An antibody Fv against 7,8-dihydroneopterin aldolase

Our starting design is an antibody Fv whose heavy chain (HC) and light chain (LC) sit across a mostly helical face of 7,8-dihydroneopterin aldolase from Lactobacillales. Every structure and every change in binding here is computed, not measured.

The target sequence: MYCIKINNMKFHSHIGKYAEEKKMGQNLEIDLRVEMNKFVVTDKIEDTISYSQFYEIISEIVSNSRVDLIETLAQKIIFEIKKVDEKKIIDVIVNVRKLSVPIDGIFDNVEVEMRGR

The starting design: VH: QVQLQQSGPRLVRPSQTLSLTCAISGDSIDNSSNGWSWIRQSPSRGLEWLGRTGHRGRGYNYYAVSVKSRITVNPDTSRNQFTLQLNSVTPEDTALYYCARGRWEDDKLTGFEYWGQGTLVTVSS VL: QSALTQPASVSGSPGQSITISCTGTSSDIDALLNVSWYQQHPDKAPKVLLYDVSKRPSGVSSRFSGSKSGNTASLTISGLQAEDQADYHCSSPASIIKHVFGGGTKLTVL

Structure prediction before any mutation:
């Protein structure tokens, strides 16, 4: 068993509930953790799972999906990542950080963590 | 009247690269409502989706897992066409190849309403 | 397993209604998202009949209708005609990287 992680992927996204968020966009940070069911090293390119494919899928979702909430974004990422290899992928954990939130307070971000077993 | 016109060789030797071109008239790769795919058909596997262009012919192209290591789909917005390149072919790649136009349903491409005429590609020594 | 399952063949007489099923596996139940149906006559490219389960493109007869219930999508052809004799395929954009087609159903008009 091993994990593939992509840490702190940075995006400018037009995801949001409000018209200004959709028009101006906002900065998001995303972490991905993918837990694999086997530690099998065959050294064959056709047997490997490419972490670049995970990044490409997340980029597609962030750029082209019509969602209002980062919770929905996280759900969608989990669904699509698991489809890369349903036999090898055991678990997917996604963190989505929203860096600009309309909340009175002093903090760095609001983060949603979602796990899809 | 949207038309997809295919061109490319019909006979390819094993281990070589299969290359096909789909020329588009009556629509544009730059059209944000539509997307472009390659689909093949064989008696043993039926219809099989191979891959598709990114939105408006930009960004990442996506490929079926079964061929991902060997396939490239290249959109060319200036010529209003897109190509299929399948490397290291074997006789199992013998099939009738189609290009097709679908519509975007969110981030997924479906509803292939327009198809090219089809190109039967034989992979044989 | 991610294949869509269709009956290999169905038959009917002119004027009857027939239904062709398209079933996803239990492990791929979301494979029926945005199901499309295609008609294919011999030596011709597939022709879309329905998309998004039940939506009909312009120029497609209202005799073709679609539905989905649970893990099964259905194509119904009412008022069967001789020219409906063809192969019928279902498909689904199951994920960004996974578009699946059913194995196809041969419709014979008796």
């Amino acid at each position: 068993m091993y994990c593939i992680k992509i840490n702190n992927m940075k995006f400018h996204s037009h995801i949001g509930k409000y018209a200004e968020e959709k028009k101006m966009g906002q900065n998001l940070e995303i972490d991905l953790r993918v837990e694999m069911n086997k530690f099998v090293v065959t050294d064959k390119i056709e047997d490997t799972i490419s972490y670049s494919q995970f990044y490409e899928i997340i980029s597609e979702i962030v750029s082209n999906s019509r969602v209002d909430l980062i919770e929905t974004l996280a759900q969608k990422i989990i669904f699509e990542i698991k489809k890369v290899d349903e036999k090898k992928i055991i678990d997917v954990i996604v963190n989505v950080r929203k860096l600009s939130v309309p909340i009175d307070g002093i903090f760095d971000n609001v983060e949603v963590e979602m796990r899809g077993r | 009247q949207v038309q997809l016109q295919q061109s490319g060789p019909r006979l390819v030797r094993p281990s070589q690269t299969l290359s096909l071109t789909c020329a588009i008239s009556g629509d544009s790769i730059d059209n944000s409502s539509n997307g472009w795919s390659w689909i093949r058909q064989s008696p043993s596997r039926g219809l099989e989706w191979l891959g598709r262009t990114g939105h408006r012919g930009r960004g990442y192209n996506y490929y079926a897992v079964s061929v991902k290591s060997r396939i490239t789909v290249n959109p060319d917005t200036s010529r209003n066409q897109f190509t299929l390149q399948l490397n290291s072919v074997t006789p199992e790649d013998t099939a009738l190849y189609y290009c097709a136009r679908g519509r975007w349903e969110d981030d997924k491409l479906t509803g292939f309403e327009y198809w090219g005429q089809g190109t039967l590609v034989t992979v044989s020594s | 397993q991610s294949a869509l399952t269709q009956p290999a063949s169905v038959s009917g007489s002119p004027g009857q209604s027939i239904t062709i099923s398209c079933t996803g596996t239990s492990s791929d139940i979301d494979a029926l998202l945005n199901v499309s149906w295609y008609q294919q006559h011999p030596d011709k490219a597939p022709k879309v009949l329905l998309y998004d389960v039940s939506k009909r493109p312009s120029g497609v007869s209202s005799r073709f209708s679609g539905s989905k219930s649970g893990n099964t999508a259905s194509l119904t052809i009412s008022g069967l005609q001789a020219e409906d004799q063809a192969d019928y395929h279902c498909s689904s954009p199951a994920s960004i990287i996974k578009h699946v087609f059913g194995g196809g159903t041969k419709l014979t008009v008796l």

Numbering runs sequentially along each chain, not by an antibody scheme. HC Arg52 forms a salt bridge with target Glu60, while HC Asp106, Asp107 and Lys108 pair with the charges of target Lys76 and Glu80. LC Ile96 and Ile97 rest against target Ile61 and Val84. Each variant is compared with the parent sequence, meaning the best design so far.

1. We begin with threonine in place of HC Asp30, in CDR-H1. The predicted interaction loses strength against the parent sequence, which we keep. The aspartate has no steady contact with the target, and the variant cannot be placed reliably, so contacts do not explain the loss.

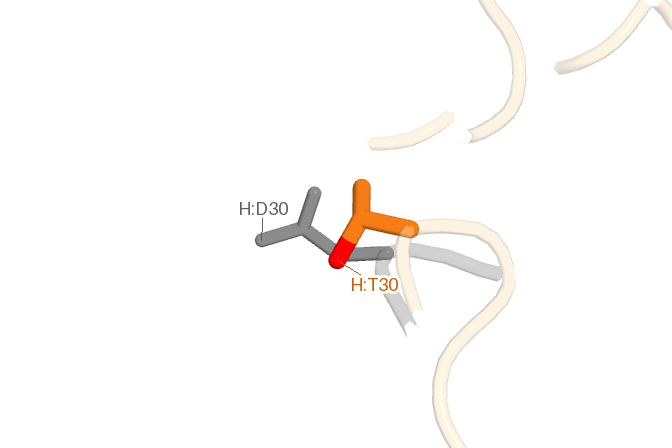
Threonine (orange) in place of HC Asp30 (gray), laid onto the parent's pose, with no target residue (blue in the close-ups) near enough to draw. Dashes in these pictures mark polar contacts in a single prediction; the text follows the consensus of the predictions, so the two can differ.

2. Next is proline in place of HC His55, in CDR-H2. Predicted affinity worsens, and the parent stays. The histidine hydrogen-bonds to target Glu60 and leans on Asn64; how the variant sits is uncertain. Proline lacks that polar ring and restricts the backbone, and either change could be responsible.

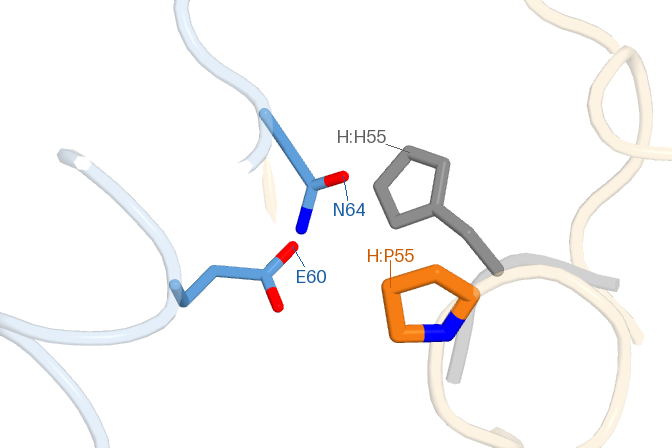
Proline in place of HC His55, laid onto the parent's pose, with target Glu60 and Asn64.

3. Now we combine asparagine in place of HC Asp107, lysines in place of LC Asp28 and Asp30, and leucine in place of LC Ile96. Here the substitutions lower predicted binding sharply, and none is kept. In the parent, HC Asp107 pairs with target Lys76, LC Asp28 pairs with target Lys83, and LC Ile96 nestles among target Glu60, Ile61 and Glu80. Removing two salt bridges plausibly hurts, but the variant has no dependable pose and we cannot apportion blame.

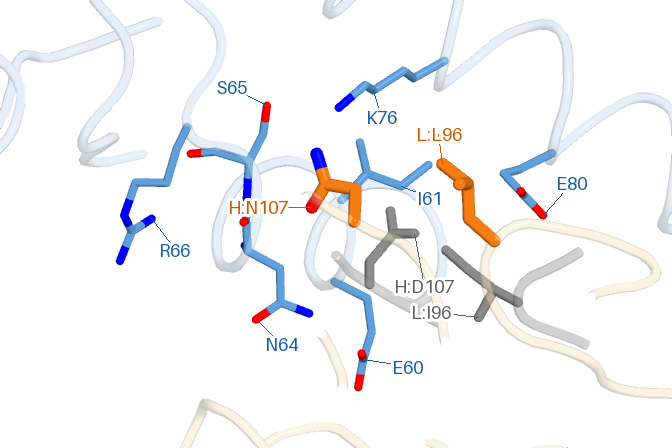
Asparagine in place of HC Asp107 and leucine in place of LC Ile96, with target residues including Ile61, Ser65, Lys76 and Glu80.

4. Take serine in place of LC Asp30, in CDR-L1. Engineered into the parent sequence, it greatly loosens modelled binding, so aspartate stays. The pose becomes uncertain, although there is no steady contact here to lose. Both variants lacking this aspartate fare badly, which suggests an indirect role in loop shape or charge balance.

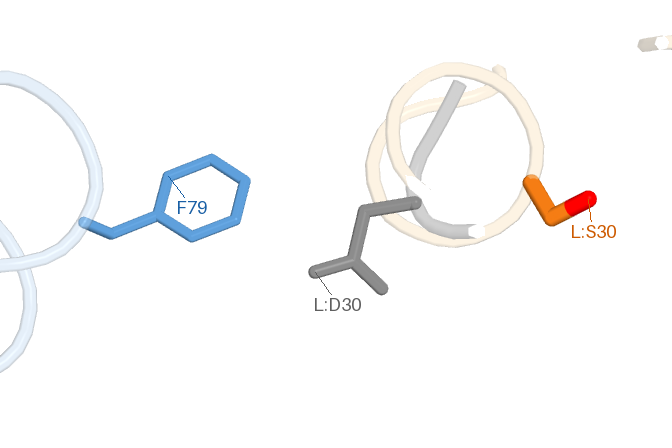
Serine in place of LC Asp30, with target Phe79.

5. This variant has proline in place of HC His55, histidine in place of LC Ser27, leucine in place of LC Ala94 and valine in place of LC Ser95. On this prediction, binding would be much weaker, so we keep the parent. There, LC Ala94 grazes target Phe79, LC Ser95 lies against target Lys83, and LC Ser27 has no lasting contact. No clear pose emerges for the variant. Added bulk may crowd CDR-L3, on top of a proline that is unfavorable alone.

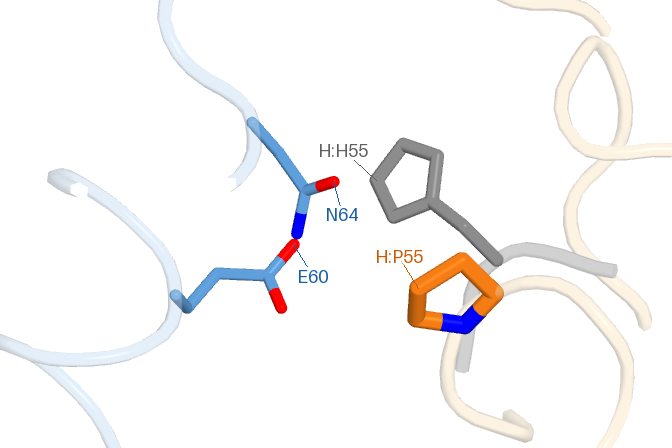
Proline in place of HC His55 in the combined variant, laid onto the parent's pose, with target Glu60 and Asn64.

6. Consider serine in place of HC Asn34, in CDR-H1. Our model estimates that it boosts binding, and this becomes the parent sequence. Neither side chain steadily touches the target, but the pose shifts. HC Ser33 and the backbone of HC Ser32 gain hydrogen bonds to target Asn64. HC His55 leaves Asn64 and trades its hydrogen bond to target Glu60 for packing, while HC Tyr62 loses its bond to the backbone of target Glu56. The smaller residue may let the loop settle differently.

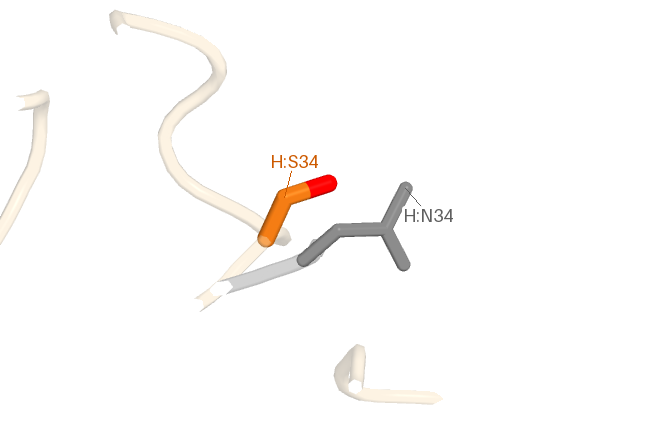
Serine in place of HC Asn34, with the old binder laid onto the new pose and no target residue near enough to draw.

7. Now come isoleucine in place of HC Tyr60, tyrosine in place of HC Trp104, aspartate in place of HC Glu113 and valine in place of LC Ala31. The predicted interaction loses a great deal of strength, and the parent stands. In it, HC Tyr60 lies against target Ser52 and Glu56, while HC Trp104 covers target Glu60 and Asn64 and hydrogen-bonds to that glutamate. The other two positions lack steady contacts. The variant cannot be positioned with confidence, so the aromatic replacements are only suspects.

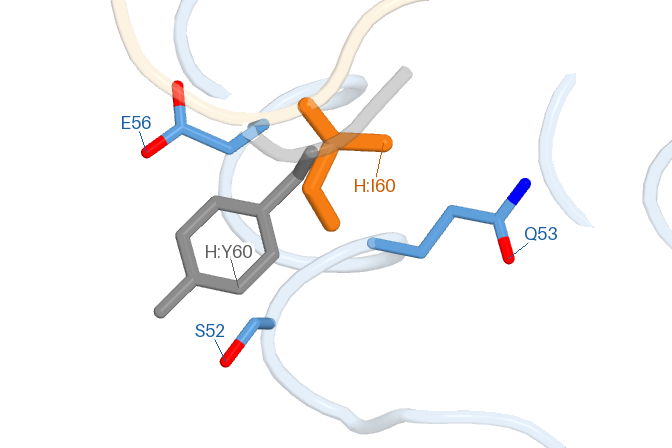
Isoleucine in place of HC Tyr60, with target Ser52, Gln53 and Glu56.

8. Next is serine in place of HC Gly102, in CDR-H3. Predicted affinity improves, and we carry it forward. Neither residue holds a target contact. Elsewhere, HC Arg58 gains a salt bridge to target Glu56 and a hydrogen bond to Ser59, and HC Tyr62 bonds to the backbone of target Ile57. HC Asp107 loses its packing against target Ser65, and LC Ser95 its hydrogen bond to target Glu80. Serine is less flexible than glycine and may steady the loop.

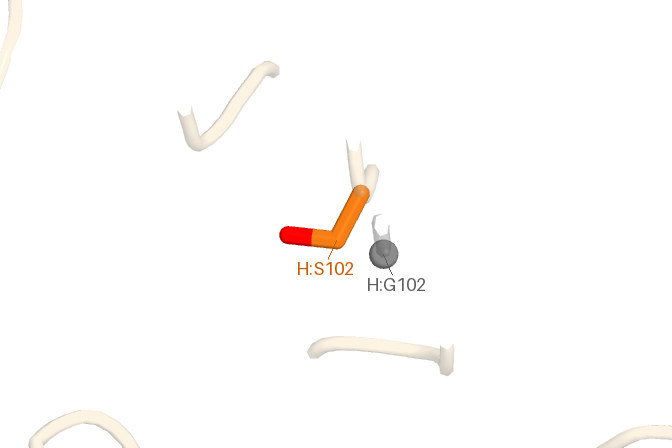
Serine in place of HC Gly102, with no target residue near enough to draw.

9. We combine valine in place of HC Gly35, isoleucine in place of HC Thr110, aspartate in place of HC Glu113 and tyrosine in place of LC Pro93. Here the set raises predicted binding, and all four enter the parent sequence. None of the old residues has a steady contact, and only the new valine brushes the target, at Glu60. HC Tyr60 gains contact with target Gln53, and HC Asp107 with target Ser65 and the Val67 backbone. HC His55 releases target Ser59, and HC Arg58 loses its salt bridge. No single substitution can take the credit.

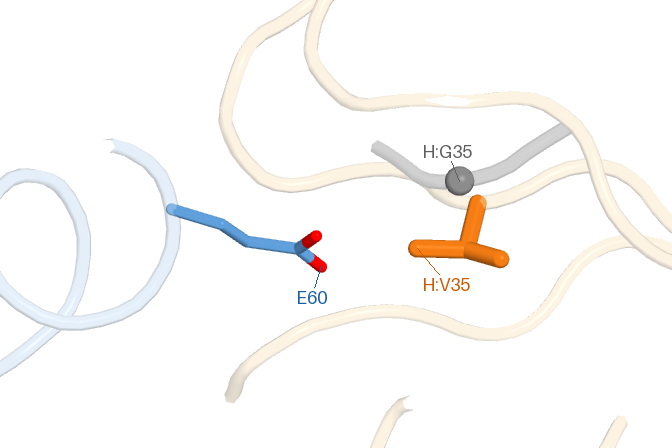
Valine in place of HC Gly35, with target Glu60.

10. Take aspartate in place of HC Ser32, in CDR-H1. Engineered into the parent sequence, it roughly preserves modelled binding and is not adopted. The backbone hydrogen bond to target Asn64 survives, the aspartate adds a bond to target Ser63, and HC Asp107 gains a salt bridge to target Lys76. Perhaps the cost of stripping water from the charges offsets those gains.

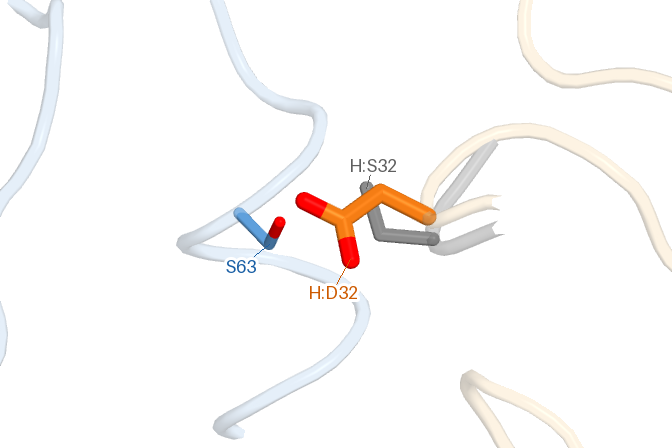
Aspartate in place of HC Ser32, with target Ser63.

11. This variant has histidines in place of HC Trp104 and LC Ile96, and glutamates in place of LC Ser95 and Lys98. On this prediction, binding would be far weaker, so the parent remains. Its tryptophan engages target Glu60 and Asn64, its isoleucine meets target Ile61 and Glu80, and the other two residues contact target Lys83. The variant finds no reliable pose. Lost nonpolar packing may outweigh any attraction between the glutamates and that lysine.

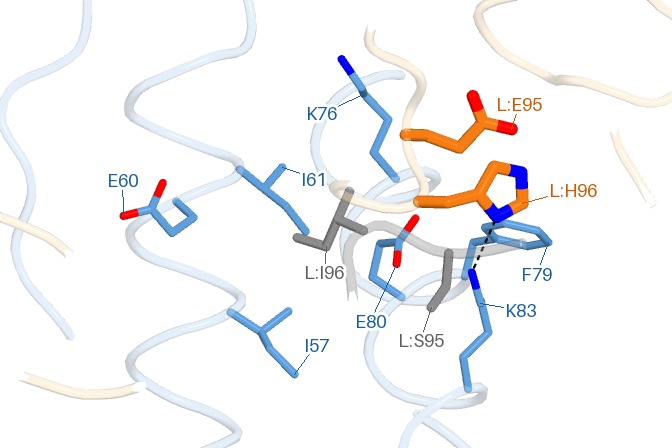
Histidine in place of LC Ile96 and glutamate in place of LC Ser95, with target residues including Ile61, Glu80 and Lys83.

12. Consider phenylalanine in place of LC Lys98, in CDR-L3. Our model estimates that it diminishes binding, so lysine stays. The lysine hydrogen-bonds to the backbone of target Lys83, whereas phenylalanine only skims that residue. The ring cannot donate such a bond, which probably accounts for the loss.

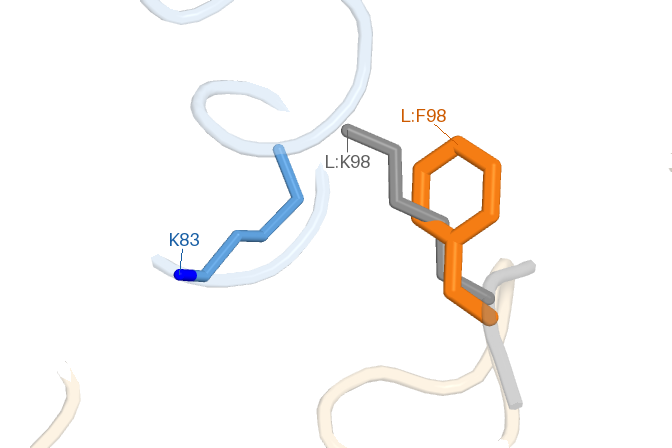
Phenylalanine in place of LC Lys98, with target Lys83.

13. Now come isoleucine in place of HC His55, histidine in place of HC Trp104, glutamate in place of HC Asp107 and asparagine in place of LC Ile97. The predicted interaction loses much of its strength, and we keep the parent. There, both HC rings lie against target Glu60, HC Asp107 fits along the target loop from Ser65 to Val67, and LC Ile97 touches target Ile57 and Val84. A longer acid may fit that loop poorly, and asparagine is a poor match for nonpolar neighbors, but the pose is unresolved and the effects are inseparable.

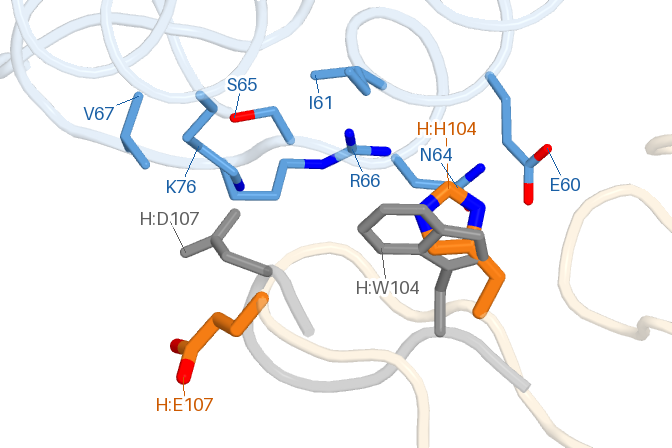
Glutamate in place of HC Asp107 and histidine in place of HC Trp104, laid onto the parent's pose, with target residues including Glu60, Asn64, Arg66 and Lys76.

14. Next are asparagine in place of HC His55, arginine in place of HC Gly59, tryptophan in place of HC Asp107 and asparagine in place of LC Ile96. Predicted affinity worsens greatly, and none is retained. The parent's histidine and isoleucine supply packing, its glycine just reaches target Glu56, and its aspartate hydrogen-bonds to the backbone of target Arg66 and Val67. Bulky tryptophan cannot mimic that carboxylate, though without a trustworthy pose this is only one possible cause.

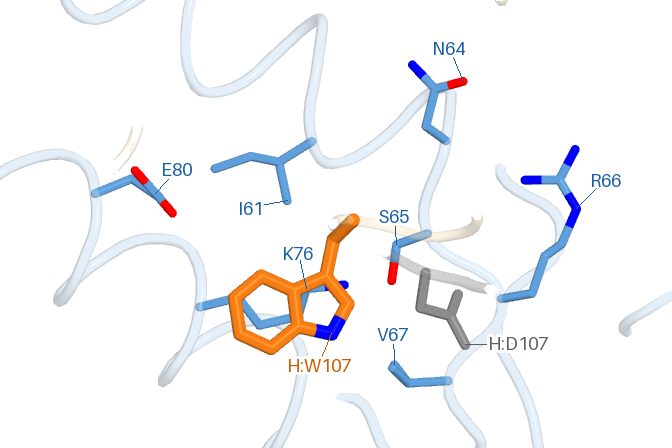
Tryptophan in place of HC Asp107, laid onto the parent's pose, with target residues including Ser65, Arg66, Val67 and Lys76.

15. We combine glutamate in place of HC Arg52, leucine in place of HC Trp104, isoleucine in place of HC Leu109 and tryptophan in place of LC Ala94. Here the set lowers predicted binding steeply, and the parent stands. Target Glu60 loses salt-bridge and hydrogen-bond partners and may face a like charge. LC Ala94 lightly touches target Phe79 and Lys83, where tryptophan might crowd, while HC Leu109 has no steady contact. The variant's placement is uncertain, so these remain inferences.

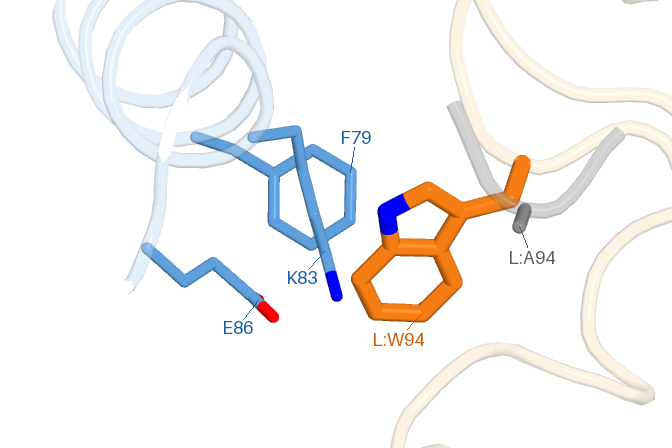
Tryptophan in place of LC Ala94, with target Phe79, Lys83 and Glu86.

The best design overall is variant 9, carrying HC Ser34, Val35, Ser102, Ile110 and Asp113, with LC Tyr93. It is predicted to bind far better than the start, through a confidently modelled interface.

Its sequence: VH: QVQLQQSGPRLVRPSQTLSLTCAISGDSIDNSSSVWSWIRQSPSRGLEWLGRTGHRGRGYNYYAVSVKSRITVNPDTSRNQFTLQLNSVTPEDTALYYCARSRWEDDKLIGFDYWGQGTLVTVSS VL: QSALTQPASVSGSPGQSITISCTGTSSDIDALLNVSWYQQHPDKAPKVLLYDVSKRPSGVSSRFSGSKSGNTASLTISGLQAEDQADYHCSSYASIIKHVFGGGTKLTVL

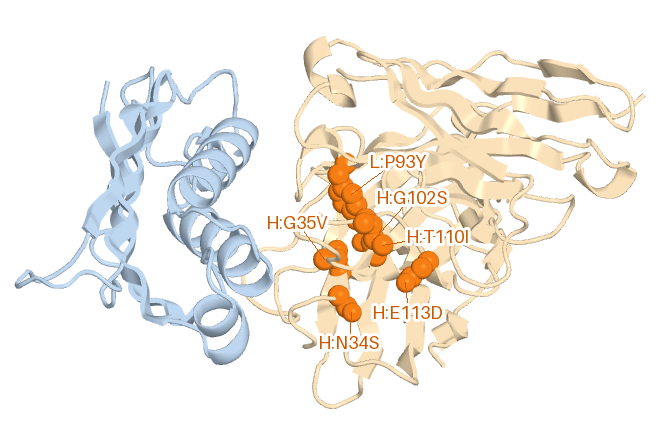
The final complex, with the target pale blue, the binder pale orange and side chains that differ from the start as orange spheres.

So what does this target want? Around its Glu60, the predictions favor a positive charge at HC 52, histidine at HC 55 and tryptophan at HC 104. Its Asn64 takes hydrogen bonds from HC Ser33 and the HC 32 backbone, its Ser65 to Val67 loop suits a short acid at HC 107, and its Gln53 meets tyrosines at HC 60 and 62. Its nonpolar Ile57, Ile61 and Val84 suit isoleucines at LC 96 and 97, its Phe79 meets LC Leu32, and its Lys83 backbone favors a donor at LC 98. Most of these preferences rest on modelled contacts and grouped substitutions.

The predictions also favor serines at HC 34 and 102, which have no steady target contact themselves. They argue against proline at HC 55, phenylalanine at LC 98, giving up Asp30 in either binder chain, and replacing several contact residues at once.